The target is a transcriptional regulator from Gammaproteobacteria.

Target sequence: MKARIGIMSNALVQKYMLAIASGKYHREADEPKIWFVSINALGQILNPENIALLRLMTKHQPETISELAALSNRQLSNLSVTLQTLNGHGFVELIKTGRKVKPKALYTDFEIIVDSAFEARINAA

Starting antibody Fv, with each chain numbered sequentially: VH: QVQLVQSGAEVKKPGASVKVSCKASGYTSALDFSHWVRQAPGQGLEWMGRILPRFGFTKYAPRLQDRVTMTRDTSTSTVYMELSSLRSEDTAVYYCARTDDNDKDPVPSIAYWGQGTTVTVSS VL: DVVMTQSPLSLPVTLGQPASISCKSSQSLVNPNGHNLLNWFQQRPGQSPRRLIYKASTRDSGVPDRFSGSGSGTDFTLKISRVEAEDVGVYYCMQSLETPWTFGQGTRLEIK

Predicted structure:
Amino acid sequence: MKARIGIMSNALVQKYMLAIASGKYHREADEPKIWFVSINALGQILNPENIALLRLMTKHQPETISELAALSNRQLSNLSVTLQTLNGHGFVELIKTGRKVKPKALYTDFEIIVDSAFEARINAA
Amino acid sequence: QVQLVQSGAEVKKPGASVKVSCKASGYTSALDFSHWVRQAPGQGLEWMGRILPRFGFTKYAPRLQDRVTMTRDTSTSTVYMELSSLRSEDTAVYYCARTDDNDKDPVPSIAYWGQGTTVTVSS
Amino acid sequence: DVVMTQSPLSLPVTLGQPASISCKSSQSLVNPNGHNLLNWFQQRPGQSPRRLIYKASTRDSGVPDRFSGSGSGTDFTLKISRVEAEDVGVYYCMQSLETPWTFGQGTRLEIK
């Protein structure tokens, strides 16, 4: 399943979120559910190393963050921070089982959408 | 190609333990999991667990986790499955199995099977 | 645990005729890549299992093209277009989406 990622300025994202919260705008099924304020901001999160990490989780099905650290040759502390960040953006689910945490990739493929017509619609609201 | 050669047949009494070995030859990846699957006479297949041989990480089937231990010896490319507190119901052929890391778009699966090791538990 | 249910459990088939085996899972087998993590294995009498199909429809190396897999989500099918004598054995589906990995009960294919 591909993640649909929208790029929209911070000002427009704020208008969009307020319009949803106030009930003035209702999301359509095909709208991106993950938003970044810029391509640069997205690139800091979805860099090649993190995309490879998502694919590695899908291929090997690690049961713990320690397993993923070993499989990815990453330091455990740095990996934990990365996974929290990816989780916060909706790319990873962290599943608790007792004292262990299973990291699960939600996406390995992405569509990046910059839609001027959508931006105009949000701005006019 | 990968070949998996297992240790020979075992006859055990109830309450004993058995340790089955599986040696891999040919190309193997450090990231390939080894799996163990058993088959009681005339019955279907039951996944027992897996080990990542390079690092020793394991995951066991919940039904067996109190009695199964998987280990490895990386210097000989060998993995082991030990099942303790044997019962007559543990009479089965025990297979080792491995994934294949050569697909362009790899997914979890079982690509290679060992020849099987018959374990008979009888009083 | 994901429950895998095969039907039929016994499948007598006339040589040269098609055969079809159903496998249903208790939950969707679609992974993040959009692949269905459903595998088919053949076990000939007295032999170890052999993988036929993975990713629901991808034929393994060396598997004759008379074997094909189809389906998605929870419903999967293995088809043999023209059954040959060497196809006698038990066929198992297996999900590899979640541990513990689980197999269907098996389908015994017999000639006649």

Every structure and outcome here is a computed prediction, and nothing has been measured.

## Design 1: heavy 57

The mutation is F to Y at heavy position 57, where the CDR-H2 phenyl ring lies against target S66, E67 and A70. The design ranks far lower than the start, which remains the baseline. No reliable complex is predicted, perhaps because the added hydroxyl lacks room or is buried without a partner.

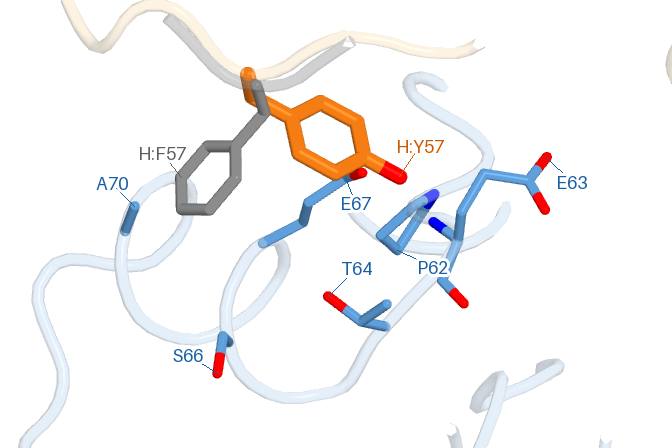
F to Y at heavy 57, laid onto the baseline pose near target S66, E67 and A70, with the old side chain gray, the new one orange and target residues blue. Throughout, dashed lines are the polar contacts of just the one model drawn; some don't hold up in repeat predictions, and the text doesn't count them.

## Design 2: heavy 108 and light 32

P to F at heavy position 108 comes with P to N at light position 32. Heavy P108 touches target K59 and Q61, while light P32 rests on target A105, L106 and Y107 and shares a backbone hydrogen bond with M1. The predicted loss is large, and neither mutation is kept. The binding mode becomes uncertain. Extra bulk or lost proline rigidity could be responsible, but the two mutations cannot be separated.

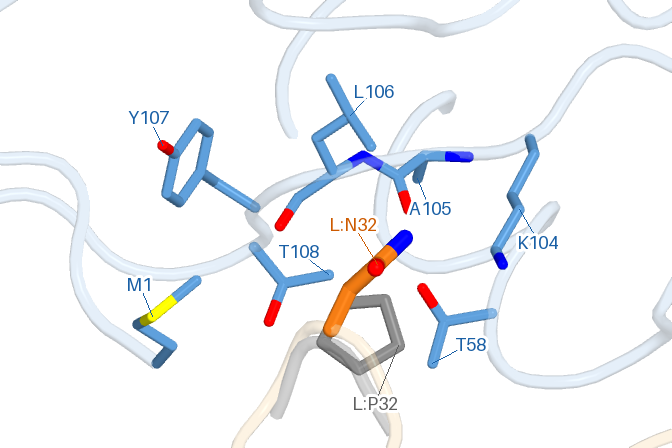
P to N at light 32, overlaid on the baseline pose beside target M1, A105, L106 and Y107.

## Design 3: light 32

P to F at light position 32 changes only the proline beside target M1 and A105 to Y107. This design underperforms badly in silico, so the proline stays. The model finds no convincing placement, suggesting that hydrophobicity is not enough here: proline's compact ring may shape the loop for its backbone hydrogen bond.

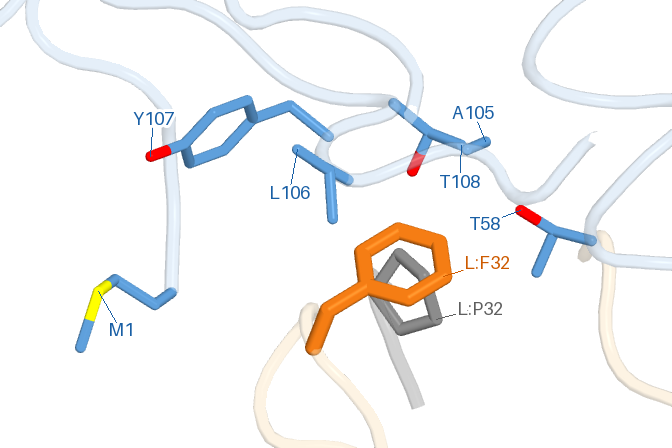
P to F at light 32, with target M1, T58 and A105 to T108.

## Design 4: heavy 50

R to Y at heavy position 50 replaces an arginine that forms a salt bridge with target E67 and a hydrogen bond to the target Q61 backbone. Predicted affinity decreases sharply, and the baseline stands. No dependable pose emerges, plausibly because neutral tyrosine cannot replace the charge pair.

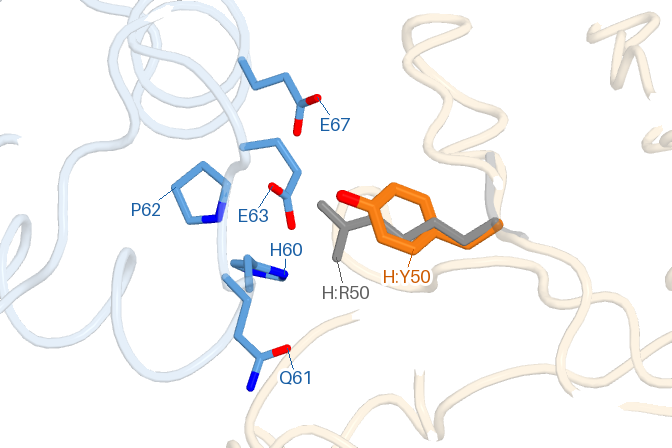
R to Y at heavy 50, superimposed on the baseline pose near target Q61 and E67.

## Design 5: heavy 31

In CDR-H1, the mutation is L to K at heavy position 31. The leucine contacts target L71, and its backbone hydrogen-bonds to target H60. The design ranks higher and becomes the baseline.

Heavy K31 lies against both H60 and L71, and heavy F33 gains contact with target E67, although the hydrogen bond to H60 and that from heavy R50 to target Q61 drop out. Lysine's long hydrocarbon stem probably supplies the packing while its charged tip stays in water.

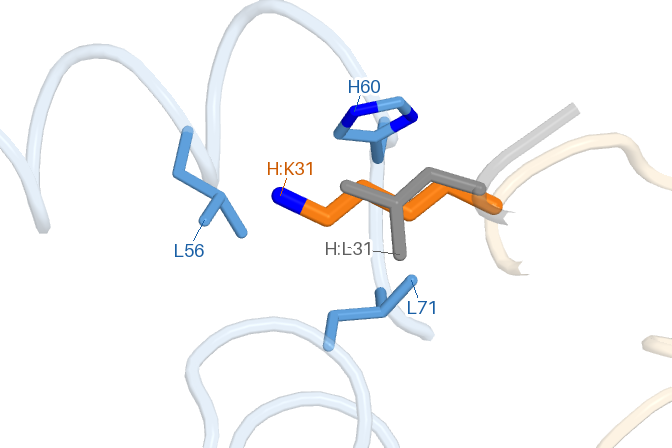
L to K at heavy 31, with target L56, H60 and L71.

## Design 6: heavy 52

L to K at heavy position 52 applies the same substitution to another leucine touching target L71. The result is a large predicted loss, and the leucine is retained. The antibody can no longer be placed with confidence. This site may be more enclosed than heavy 31, forcing a charged group to shed its water.

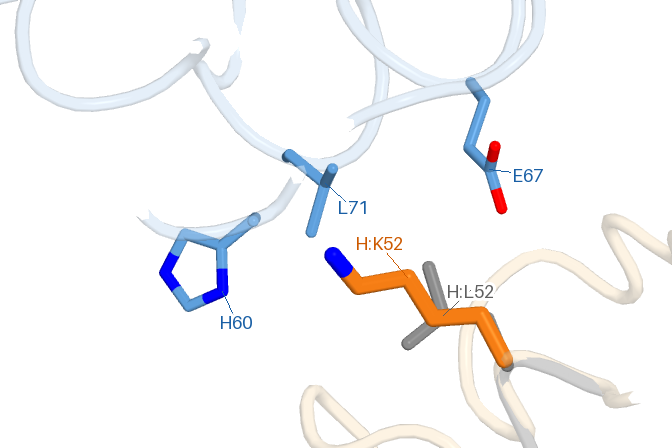
L to K at heavy 52, laid onto the baseline pose by target H60, E67 and L71.

## Design 7: heavy 50

R to M at heavy position 50 exchanges the salt-bridge partner of target E67 for a flexible, neutral side chain. The design ranks far below the baseline and is set aside. As with tyrosine, there is no trustworthy pose, which suggests that filling the space cannot substitute for arginine's charged head.

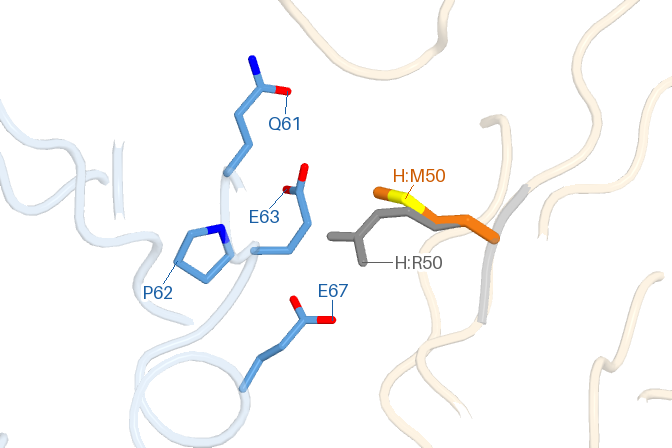
R to M at heavy 50, overlaid on the baseline pose near target Q61, E63 and E67.

## Design 8: light 33

The mutation N to A at light position 33 shortens a CDR-L1 residue that touches and hydrogen-bonds to target T108. Predicted affinity increases, and the alanine joins heavy K31 in the baseline.

Light A33 only grazes target M1, T58 and T108, but neighboring light N31 now packs against T58. The smaller residue may let the loop settle more comfortably. A hydrogen bond can be worth little when both partners must give up water to form it.

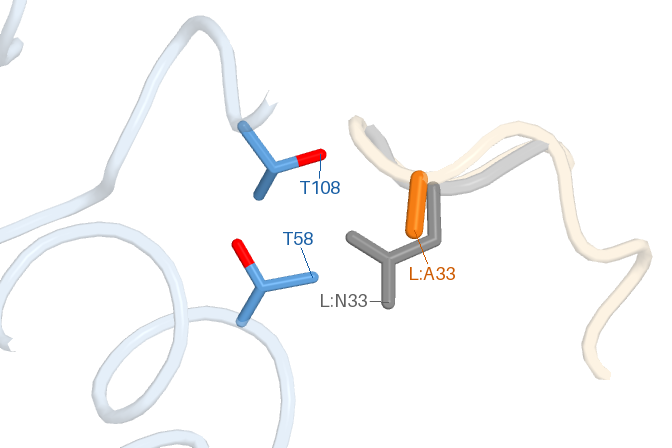
N to A at light 33, with target T58 and T108.

## Design 9: heavy 108 and light 97

This design pairs P to V at heavy position 108 with L to I at light position 97. The proline contacts target K59 and Q61, and the leucine's backbone hydrogen-bonds to Q61. The modelled interface improves, so both mutations are carried forward.

Heavy V108 keeps only the K59 contact, and light I97 preserves the backbone bond. Elsewhere in CDR-H3, heavy N102 and D105 gain backbone hydrogen bonds to target K59, heavy D101 meets target H60, and heavy P106 loses its packing against K59. Replacing proline may let this loop rearrange, though neither mutation can be credited alone.

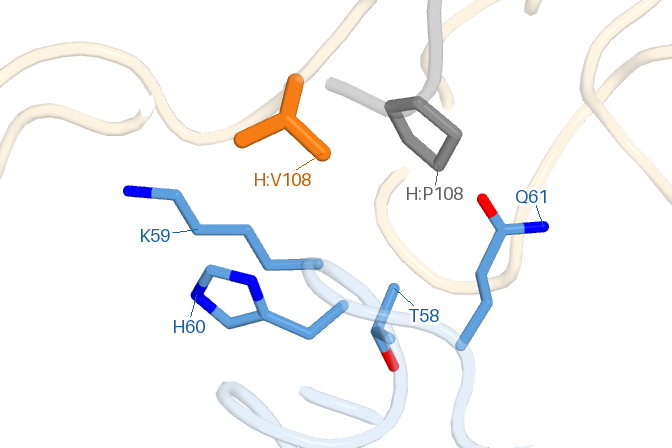
P to V at heavy 108, with target T58 to Q61.

## Design 10: heavy 55 and 106

F to I at heavy position 55 accompanies P to M at heavy position 106. The phenylalanine rests on target A70, while the proline just brushes target K59. The pair underperforms the baseline in silico and is dropped.

Heavy I55 still reaches A70 and heavy M106 picks up target R55 and T108, but heavy D101 loses contact with target H60. The new contacts may not repay the loss of a broad ring or of loop stiffness.

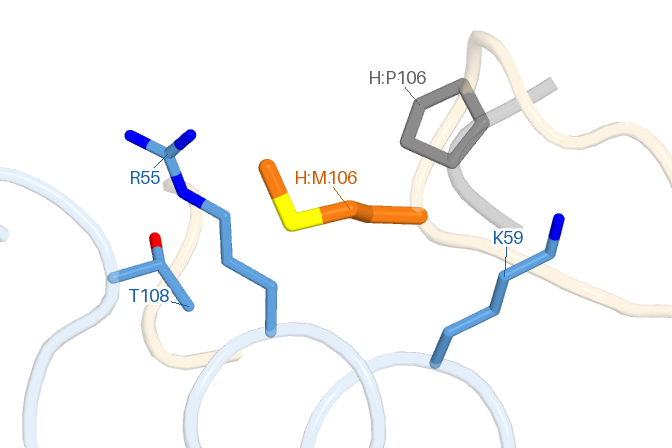
P to M at heavy 106, with target R55, K59 and T108.

## Design 11: heavy 106 and light 31

Here P to Q at heavy position 106 joins N to T at light position 31. The proline has marginal contact with target K59, and the asparagine sits against target T58. Predicted affinity decreases, leaving the baseline unchanged.

Both new residues keep those contacts, but light P32 loses its own packing against T58. Branched threonine may shift CDR-L1, or the heavy proline, also removed in design 10, may support CDR-H3.

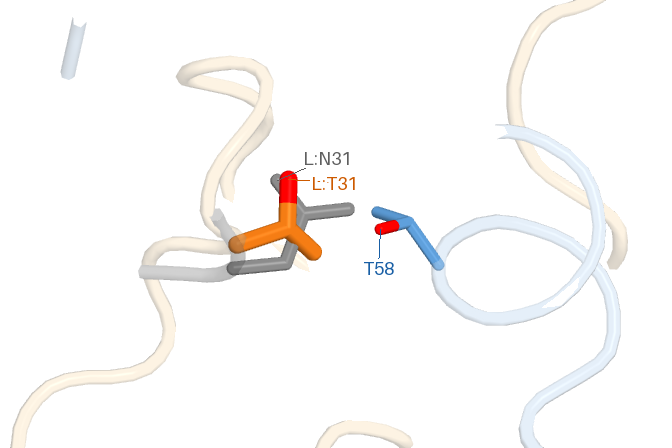
N to T at light 31, beside target T58.

## Design 12: light 98 and 99

CDR-L3 receives E to S at light position 98 and T to D at light position 99. The glutamate scarcely reaches target Q61, whereas the threonine touches and hydrogen-bonds to target E63. A large predicted loss follows, and neither is adopted. The pose is unresolved. Repulsion between aspartate and E63 is a plausible cause, although the serine may contribute.

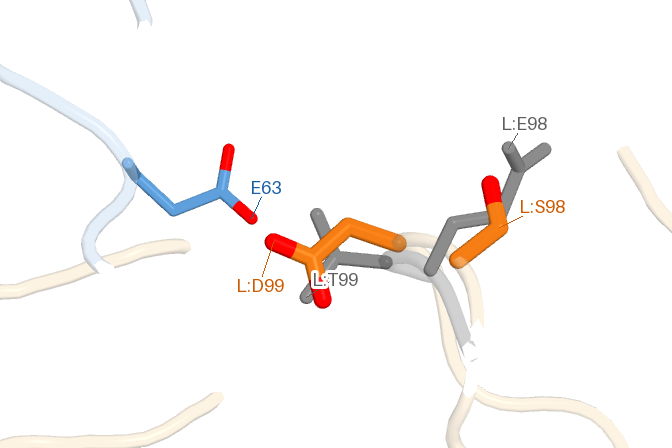
E to S at light 98 and T to D at light 99, laid onto the baseline pose near target E63.

## Design 13: heavy 102

N to D at heavy position 102 alters a residue whose backbone hydrogen-bonds to target K59. The ranking is essentially unchanged, and the baseline keeps asparagine. Aspartate makes the same bond, probably because a main-chain contact is indifferent to such similarly shaped side chains.

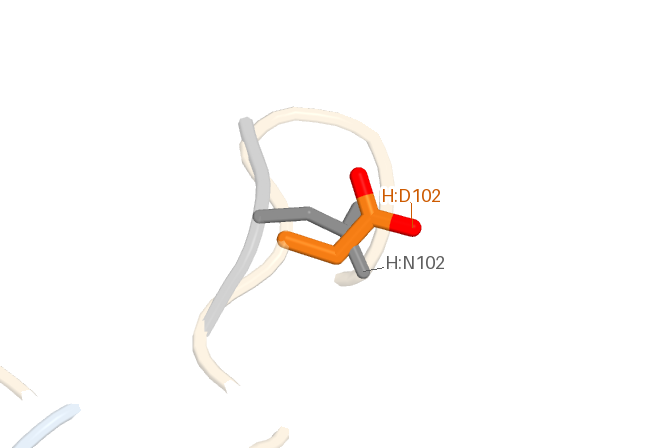
N to D at heavy 102, with no target residue near enough to draw.

## Design 14: heavy 50 and 101

R to H at heavy position 50 is combined with D to N at heavy position 101. In this baseline, the arginine pairs with target E67 and again bonds to the Q61 backbone. The aspartate forms a salt bridge with target K59 and touches H60. The modelled interface deteriorates severely, and both mutations are discarded.

The antibody adopts a different pose, with heavy H50 lacking stable contact and heavy N101 hydrogen-bonding to target S66 and K100. Removing the salt bridges likely unseats the original arrangement.

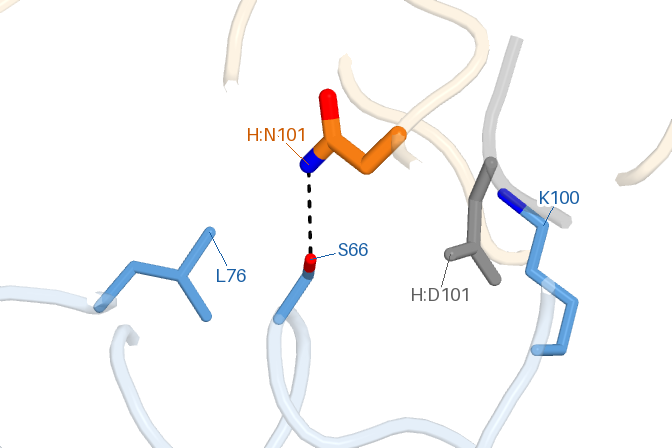
D to N at heavy 101, with the old binder laid onto the new pose near target S66, L76 and K100.

## What the predictions favor

Design 9 is the best overall and ranks far higher than the start. It carries L to K at heavy 31, P to V at heavy 108, N to A at light 33 and L to I at light 97.

Its sequence: VH: QVQLVQSGAEVKKPGASVKVSCKASGYTSAKDFSHWVRQAPGQGLEWMGRILPRFGFTKYAPRLQDRVTMTRDTSTSTVYMELSSLRSEDTAVYYCARTDDNDKDPVVSIAYWGQGTTVTVSS VL: DVVMTQSPLSLPVTLGQPASISCKSSQSLVNPAGHNLLNWFQQRPGQSPRRLIYKASTRDSGVPDRFSGSGSGTDFTLKISRVEAEDVGVYYCMQSIETPWTFGQGTRLEIK

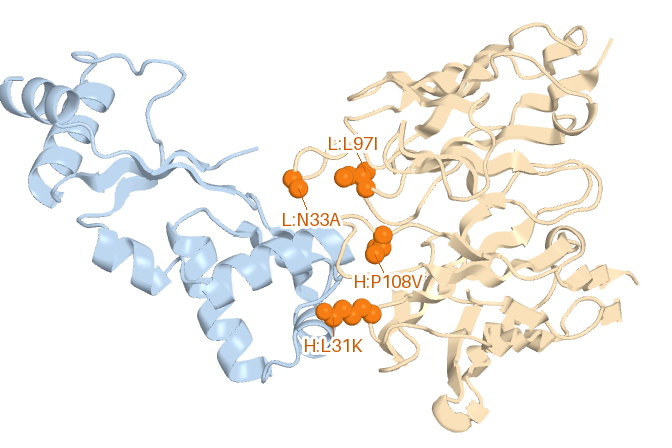
The whole final complex, with the target pale blue, the binder pale orange and side chains that differ from the start as orange spheres.

The predictions favor matched charges: heavy R50 against target E67, heavy K59 against target E63, and heavy D101 against target K59. Beside these, nonpolar heavy L52, F55 and F57 cover the target helix from S66 to L71, with lysine preferred to leucine at heavy 31. Backbone hydrogen bonds from heavy 102 and 105 hold target K59, and those from light 96 and 97 hold target Q61, so loop shape probably matters most there. Heavy V108 and light I97 are supported only as a pair.

On the light chain, the models favor proline at 32 against target M1, T58 and L106, a small residue at 33, and a neutral hydrogen-bond donor at 99 facing target E63. They argue against replacing heavy R50, adding a hydroxyl at heavy 57, placing lysine at heavy 52 or enlarging light 32. With less certainty, since these mutations come in pairs, they also disfavor an acid at light 99 and the removal of heavy P106.